# A Nanobody on a DUF4274 Domain: Reading the Interface Swap by Swap

The surface this binder covers is mostly helical and rich in aromatic side chains, several of them tryptophans, with acidic and basic residues set among them. It belongs to the target, a DUF4274 domain-containing protein from Cellvibrio. The binder is a nanobody, a single antibody domain that reaches its target mainly through three loops, CDR1, CDR2 and CDR3. Every structure and every outcome described here is a model's prediction, not a laboratory result, and whether any of these designs really binds is unknown.

Target sequence: MAKFRVSFWRKWFIKRHFFQWSLYKPEGFMPNKKLFLKLKHPAELHYLSEIYNWDDGSTVLEWVLESNLCSKATANLLFWRAAPDWYLKFDPNDLESCPVINRDGFRVIQKVLKKYKDNNFSEFQIEFDPAKEIEEITSKDRKWEVPNEMYEKLSGLKVV

Starting nanobody: EVQLVESGGGLVQAGGSLGLSCSASGLIFSLYNMGWYRQAPGKQREFVARIFIGGLTDYADTVKGRFTISRDNAKNTVYLQMNSLKPEDTAVYYCSSHRYPLLEYWGQGTLVTVSS

Predicted structure:
Amino acid sequence: MAKFRVSFWRKWFIKRHFFQWSLYKPEGFMPNKKLFLKLKHPAELHYLSEIYNWDDGSTVLEWVLESNLCSKATANLLFWRAAPDWYLKFDPNDLESCPVINRDGFRVIQKVLKKYKDNNFSEFQIEFDPAKEIEEITSKDRKWEVPNEMYEKLSGLKVV
Amino acid sequence: EVQLVESGGGLVQAGGSLGLSCSASGLIFSLYNMGWYRQAPGKQREFVARIFIGGLTDYADTVKGRFTISRDNAKNTVYLQMNSLKPEDTAVYYCSSHRYPLLEYWGQGTLVTVSS
Repeated sequence: MAKFRVSFWRKWFIKRHFFQWSLYKPEGFMPNKKLFLKLKHPAELHYLSEIYNWDDGSTVLEWVLESNLCSKATANLLFWRAAPDWYLKFDPNDLESCPVINRDGFRVIQKVLKKYKDNNFSEFQIEFDPAKEIEEITSKDRKWEVPNEMYEKLSGLKVV
Repeated sequence: EVQLVESGGGLVQAGGSLGLSCSASGLIFSLYNMGWYRQAPGKQREFVARIFIGGLTDYADTVKGRFTISRDNAKNTVYLQMNSLKPEDTAVYYCSSHRYPLLEYWGQGTLVTVSS
């Protein structure tokens, strides 16, 4: 399997600046967009997305989804990591119907779906198998459905 | 049905070591942050250690340098290696799992007794 390696120092940079424990509140606990913009490769955004602690809010993930460096695999990963089954009961046109503490996940879901509609992805191809990220969808009171394209396996390099 | 089952508890003398494990079923383990909490008799449950899906770890100050959390995603198992045990480490140890937005599961606990 062909791989793309994010270097040790780039992983350290990502963890140092974007791994924020809401419980610890260290110096610079707010994410820094200037430091985010120093990420120059789609694989770096993918690595960041793979390790991200969702209890830290959605701001950094929204920057990932707004970036021209965001690959389709990264957006698809973020969609499934947001646990869309839990959100199927909420109106996609009314974010305020979702409890305040969970709106971050719904914002990520909406940005992914818009990015898919616009087809605005980096051409760098990263492998991604949604089946490995999907727990069973069990919600019965659904206001929307997961689009079929979100289930498609993507070919490309494995980010390591 | 999601189940978290702890094992490895028991009686150990102060200064000794003990390894706990927690076996998970009914979930995609690699998607969950895993943790250990403990509750001594008459006290509130307190955080001990956690390990995130990216492999980063976090420890309570009272156990740093003595306890090590690790995970094996292929075995659906999280571990807590406890070294230099003290009588104040005596507690029921609970395995926990958490996935945003609100999916949280708990084990039934395993008793650790540290004798002086």

Residues are numbered sequentially along each chain, not by an antibody scheme. In the starting model, the binder's CDR3 carries much of the interface: Tyr100, Pro101 and Leu102 lie against the target's Trp54, Trp86 and Tyr87, while Arg99 forms a salt bridge with the target's Glu135. From CDR1, Ile28 and Tyr32 also meet Glu135, and Leu31 packs on Arg81 and Glu133. From CDR2, Phe52 and Leu56 share the target's Phe19. This design is the first current lead.

1. What does a swap of tyrosine 100 to tryptophan do in the middle of the binder's CDR3? It is expected to help, and the variant becomes the current lead. Tyr100 packs on the target's Trp54 and Gly105, and hydrogen-bonds to Tyr87 and to the backbone of Asn102 and Gly105. Trp100 gives up those backbone bonds but keeps the one to Tyr87, and its packing extends to Ala82, Asn102 and Asp104. The larger aromatic surface probably more than pays for the lost bonds.

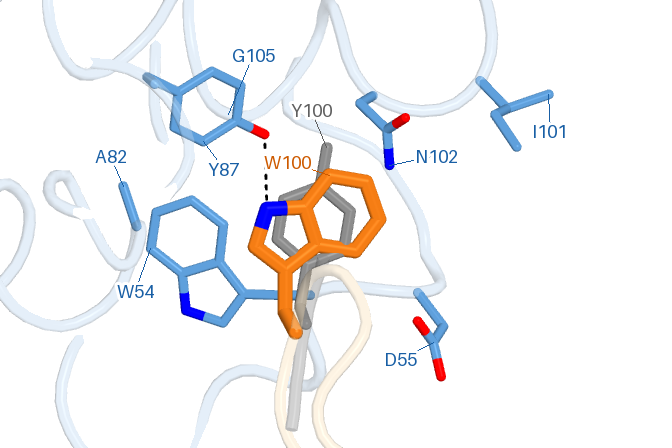
Tyrosine 100 to tryptophan, with the old side chain in gray, the new one in orange and target residues including Trp54, Ala82, Tyr87 and Asn102 in blue. Here and below, any dashes link polar atoms that lie close in one sampled model; the discussion ignores those that don't recur across predictions.

2. How does the current lead respond to aspartate 58 to tyrosine, in CDR2? Predicted affinity stays about level, so the swap is not carried forward. Asp58 has no steady partner on the target. Tyr58 packs on the target's Phe19 and Trp21 and hydrogen-bonds to the backbone of Trp21, while the binder's Phe47 and Arg50 also pick up contacts nearby. The contacts do not explain why so many additions bring no predicted gain; a longer list is not always a better interface.

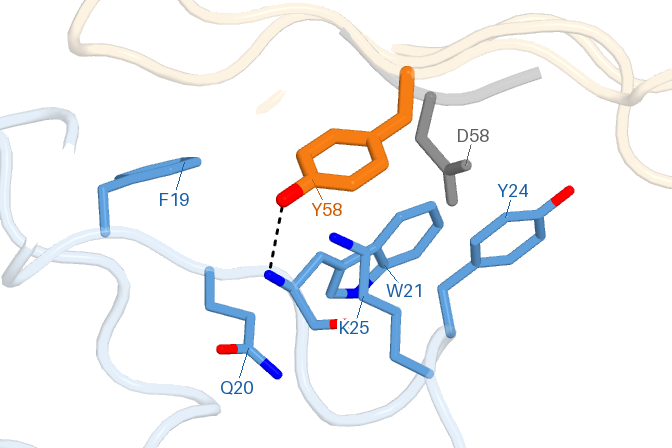
Aspartate 58 to tyrosine, drawn with the target's Phe19, Trp21 and Tyr24.

3. Does the shape of a greasy side chain matter at the end of CDR3, where leucine 103 goes to isoleucine? Computed binding hardly moves, and the current lead stands. Leu103 only grazes the target's Glu135, and Ile103 has no steady contact at all. The two side chains are equal in size and equally nonpolar, so little is probably lost or gained.

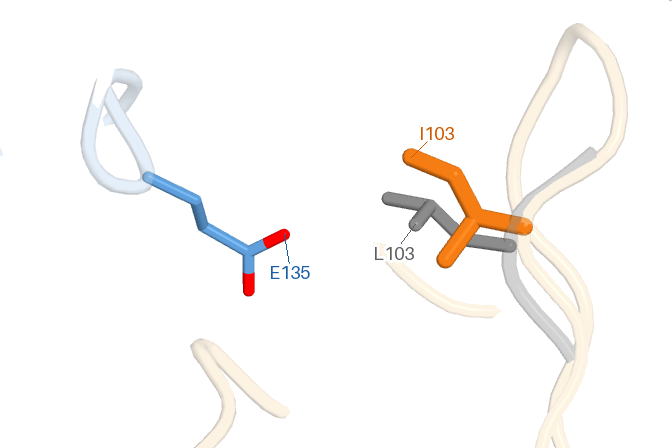
Leucine 103 to isoleucine, beside the target's Glu135.

4. And what of leucine 27 to valine, at the start of CDR1? This variant is predicted to bind about as well as the current lead, which is kept. Before and after, residue 27 makes only slight contact with the target's Glu135. Valine is a little smaller but just as nonpolar, and a position that touches so little probably has little to lose from the trim.

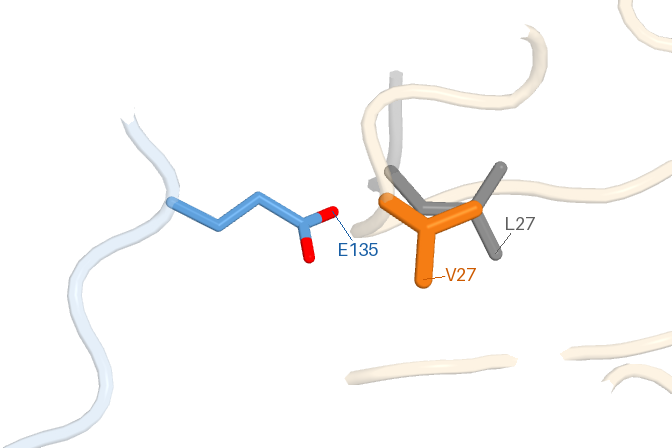
Leucine 27 to valine, beside the target's Glu135.

5. Two swaps now arrive together: serine 30 to arginine in CDR1 and leucine 102 to valine in CDR3. Where does the pair leave the design? It is a better predicted binder, and both swaps go into the new current lead. Ser30 has no steady contact, whereas Arg30 forms a salt bridge with the target's Glu133 and hydrogen-bonds to the backbone of Lys132, despite lying close to the like-charged Arg81. Val102 packs on Trp86 just as Leu102 does, and the neighboring Pro101 regains its packing on Asn102. The new pairing of opposite charges is a likely contributor, but the two swaps are never separated, so neither can claim the gain.

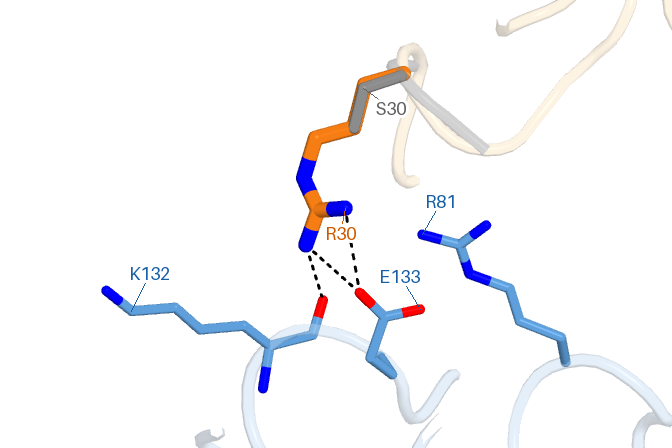
Serine 30 to arginine, with the target's Arg81, Lys132 and Glu133.

6. Residue 27 returns, this time as leucine 27 to arginine. With an acidic residue nearby, what does a positive charge do here? It is expected to hurt badly, and the current lead is unchanged. Leu27 lies lightly against the target's Glu135; with Arg27 the model cannot settle on a trustworthy placement of the binder, so there are no new contacts to read. Valine is tolerated here, which suggests that the position accepts a small nonpolar side chain but not a long charged one.

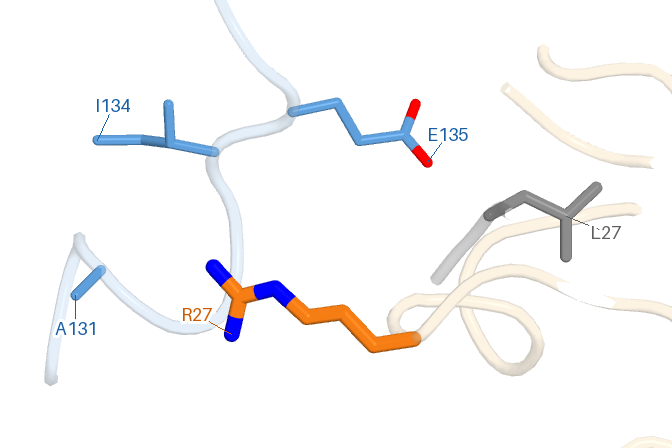
Leucine 27 to arginine, the variant laid onto the earlier design's pose, with the target's Ala131, Ile134 and Glu135.

7. What follows from threonine 57 to leucine in CDR2 together with arginine 99 to asparagine in CDR3? Predicted affinity is far lower, and neither swap is kept. Thr57 has no steady contact in the current lead, but Arg99 holds a salt bridge with the target's Glu135 and a hydrogen bond to the backbone of Glu133. The variant has no dependable modelled pose. Asparagine carries no charge and cannot replace the salt bridge, a plausible cause, though the leucine at 57 may share the blame.

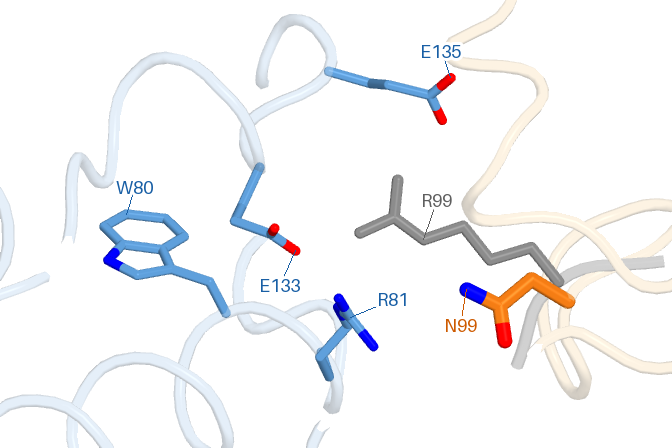
Arginine 99 to asparagine, the variant laid onto the earlier design's pose, with the target's Trp80, Arg81, Glu133 and Glu135.

8. Glycine 54 to serine in CDR2 and leucine 103 to phenylalanine in CDR3 are tried as a pair. How does the design fare? The modelled interface improves, and both swaps join the current lead. Gly54 only brushes the target's Lys15 and Ile51; Ser54 packs on Ile51, and its backbone hydrogen-bonds to Lys15. Leu103 merely grazes Glu135, while Phe103 packs on Trp86 and Ile137. His98 now packs on Asp55, and Arg99 loses its bond to the backbone of Glu133. An aromatic ring suits a patch containing Trp86, which may be part of the gain, but the pair cannot be divided.

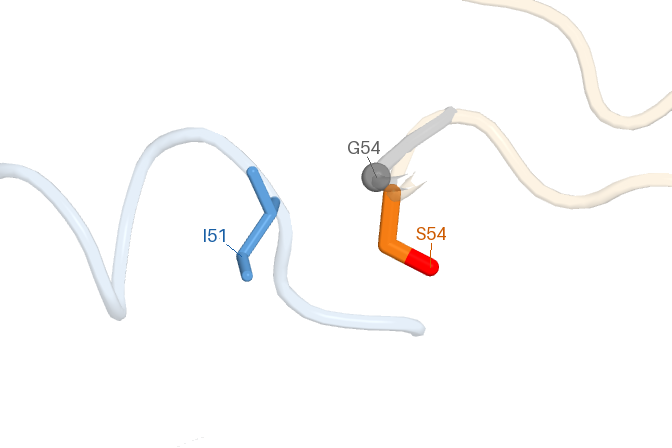
Glycine 54 to serine, beside the target's Ile51.

9. Still in CDR1, what do arginine 30 to threonine and leucine 31 to phenylalanine do together? The result is a poorer predicted binder, so the current lead keeps Arg30 and Leu31. Thr30 has no steady contact, and the salt bridge with the target's Glu133 and the bond to the backbone of Lys132 are gone. Phe31 packs on Arg81 and Glu133, the same two residues that Leu31 touches. Arg99 gains a bond to the backbone of Arg81, while Leu56 loses Lys15. Losing the charge at 30 is the likelier cause, but phenylalanine 31 is not cleared.

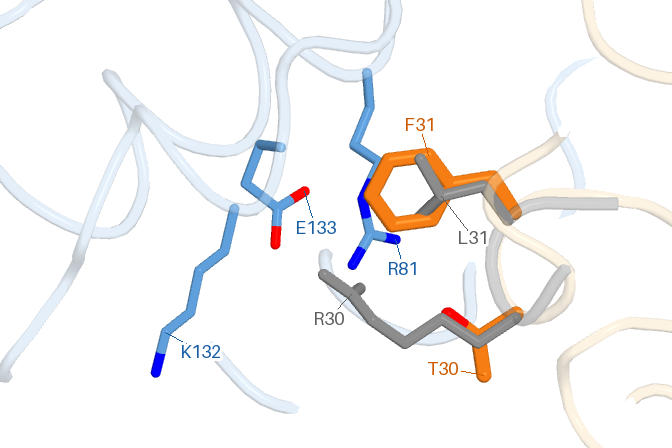
Arginine 30 to threonine and leucine 31 to phenylalanine, with the target's Arg81, Lys132 and Glu133.

10. Can CDR2 exchange two greasy side chains at once, phenylalanine 52 to leucine and leucine 56 to isoleucine? Modelled affinity is about the same, and the current lead stays as it is. Leu52 packs on the target's Asn53, as Phe52 does. Ile56 keeps Phe19, loses Lys15 and gains Trp21. Both positions remain nonpolar, which probably explains the small effect.

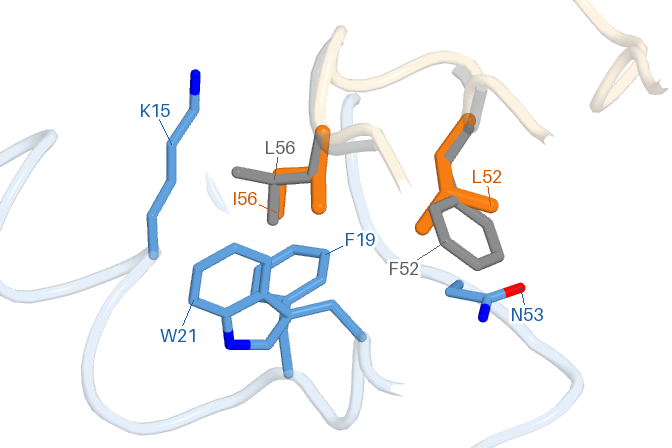
Phenylalanine 52 to leucine and leucine 56 to isoleucine, with the target's Lys15, Phe19, Trp21 and Asn53.

11. What becomes of the current lead with tyrosine 32 to aspartate, in CDR1? Computed binding goes down sharply, and the swap is dropped. Tyr32 packs on and hydrogen-bonds to the target's Glu135; Asp32 has no steady contact. The damage spreads, as Ile28 loses its backbone bond to Glu135, Leu31 its packing on Glu133 and Ser54 its backbone bond to Lys15. Aspartate brings a negative charge toward a negative glutamate, so repulsion is a reasonable inference.

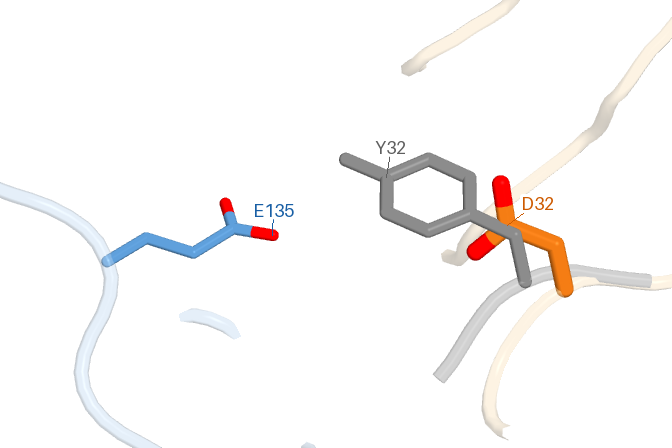
Tyrosine 32 to aspartate, beside the target's Glu135.

12. Leucine 56 to tryptophan in CDR2 is paired with arginine 99 to methionine in CDR3. What is the verdict? The pair is expected to hurt severely, and the current lead is retained. Leu56 packs on the target's Lys15 and Phe19, but Trp56 packs on Tyr24 instead. Arg99 bonds to the backbone of Trp80 and forms a salt bridge with Glu135; Met99 does little more than brush Arg81. Contacts made by Ile28, Ile53 and Ser54 vanish too. Uncharged methionine cannot keep the salt bridge, yet the bulky tryptophan may be equally at fault.

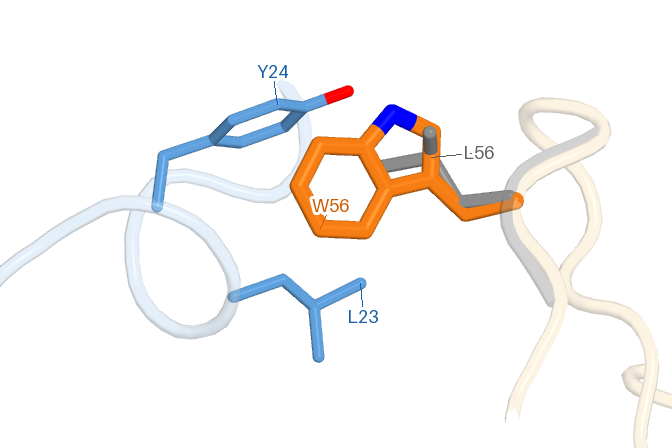
Leucine 56 to tryptophan, the old binder laid onto the new pose, with the target's Leu23 and Tyr24.

13. What if leucine 31 to isoleucine in CDR1 and leucine 56 to isoleucine in CDR2 are made together? The variant and the current lead are predicted to be about equal, so nothing is carried forward. Ile31 keeps the target's Arg81 but not Glu133, and Ile56 keeps Phe19 but not Lys15. His98 also loses its packing on Asp55. Similar size and greasiness probably soften these small losses.

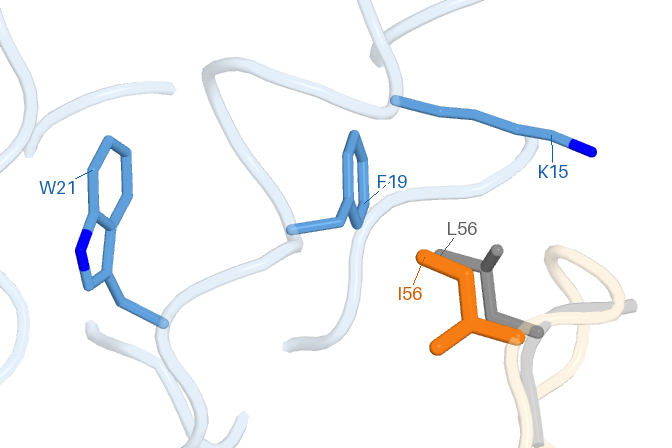
Leucine 56 to isoleucine, with the target's Lys15, Phe19 and Trp21.

14. Tyrosine 32 to phenylalanine keeps the aromatic ring in CDR1, while arginine 99 to methionine changes CDR3. Where does this combination lead? The modelled interface deteriorates drastically, and the current lead remains. In that lead, both Tyr32 and Arg99 engage the target's Glu135, one through a hydrogen bond and packing, the other through a salt bridge. Phenylalanine lacks the hydroxyl and methionine lacks the charge, so Glu135 probably loses its polar partners. No reliable pose emerges, and the two effects cannot be told apart.

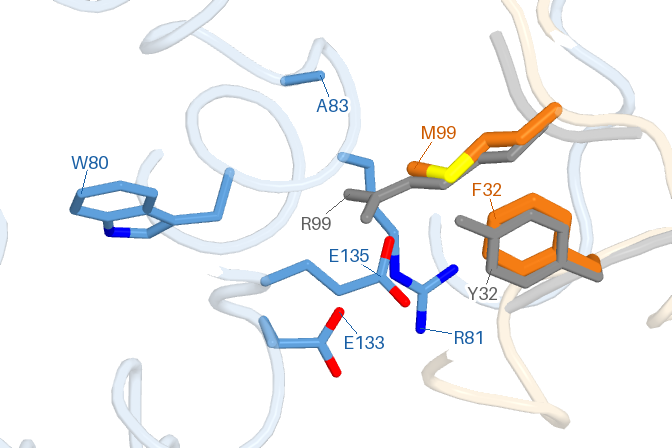
Tyrosine 32 to phenylalanine and arginine 99 to methionine, the variant laid onto the earlier design's pose, with the target's Trp80, Arg81, Glu133 and Glu135.

15. Taken alone, what does leucine 31 to isoleucine do? Predicted affinity is essentially unchanged, and the current lead holds. Ile31 still packs on the target's Arg81 but no longer on Glu133. The nonpolar character is the same, so that one contact probably counts for little.

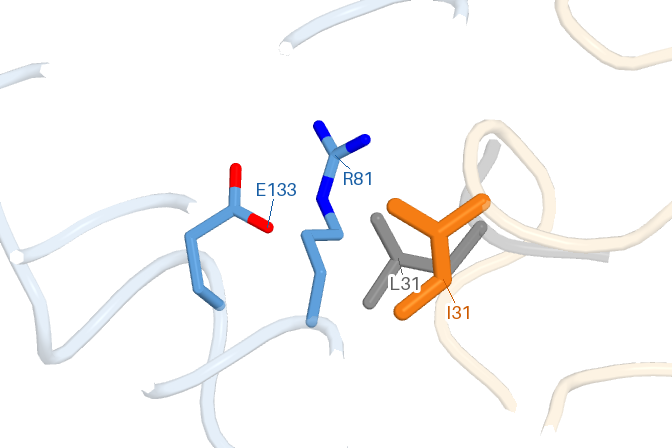
Leucine 31 to isoleucine, with the target's Arg81 and Glu133.

16. How does CDR2 take isoleucine 53 to serine? Computed binding goes down, and the swap is not adopted. The binder's Ile53 packs on the target's Ile51, while Ser53 has no steady contact. Asn33 also loses its hydrogen bond to the target's Asn53, Ser54 its backbone bond to Lys15, and His98 its packing on Asp55. Small, polar serine is a poor substitute for a greasy side chain facing isoleucine, which probably accounts for part of the drop.

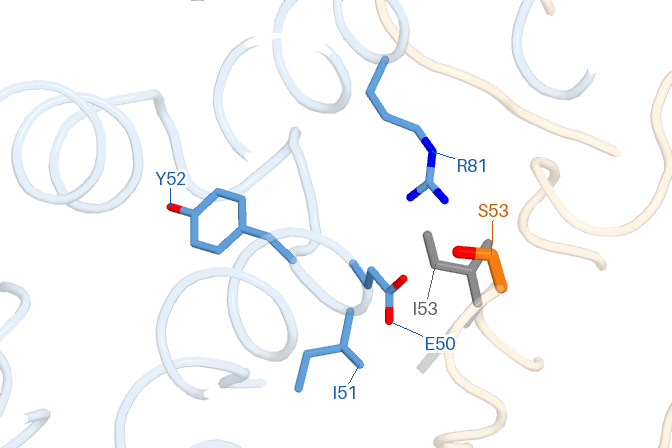
Isoleucine 53 to serine, with the target's Glu50, Ile51, Tyr52 and Arg81.

The current lead after this last variant is the overall best. It carries tryptophan 100, arginine 30, valine 102, serine 54 and phenylalanine 103, and is predicted to bind far better than the starting design.

Final nanobody: EVQLVESGGGLVQAGGSLGLSCSASGLIFRLYNMGWYRQAPGKQREFVARIFISGLTDYADTVKGRFTISRDNAKNTVYLQMNSLKPEDTAVYYCSSHRWPVFEYWGQGTLVTVSS

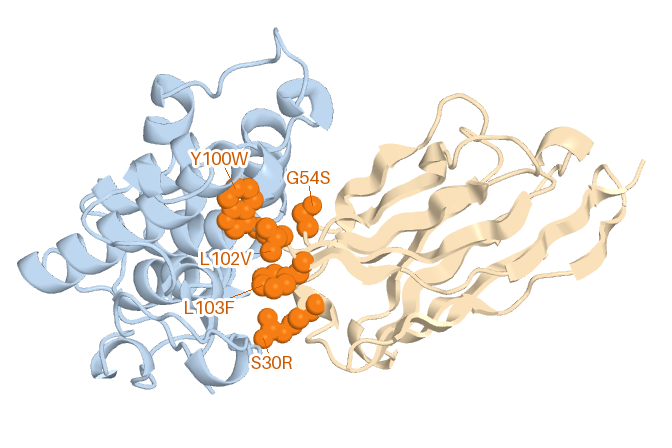
The whole final complex, with the target in pale blue, the binder in pale orange and the side chains that differ from the start as orange spheres.

What, then, does this target want from a binder? The predictions favor a CDR3 that meets its tryptophan-rich surface with broad, nonpolar side chains. Tryptophan at 100 has the clearest support, because it is tested alone. Phenylalanine at 103 and valine at 102 belong to favored pairs, so their own shares are uncertain.

Around the target's Glu135, the predictions favor tyrosine at 32 and arginine at 99. Aspartate at 32 is harmful by itself. Every variant that removes Arg99 fares far worse, though always with a second swap. Arginine at 30, facing Glu133, is supported by one gain and one loss, both in pairs. Charge alone is no guide, since arginine at 27 is strongly disfavored while valine there is harmless.

In CDR2, position 53 calls for a greasy side chain against the target's Ile51, and serine at 54 looks favorable, though only as half of a pair. Positions 31 and 56 accept either leucine or isoleucine, and leucine at 52 is tolerated alongside isoleucine 56. Tryptophan at 56 is best treated with caution, as its one trial also removes Arg99. Extra contacts from position 58 bring no predicted benefit.

The predictions therefore favor keeping the polar grip on Glu135, filling the tryptophan-rich patch with aromatic surface, and avoiding negative charge at 32, positive charge at 27 and polar replacement at 53.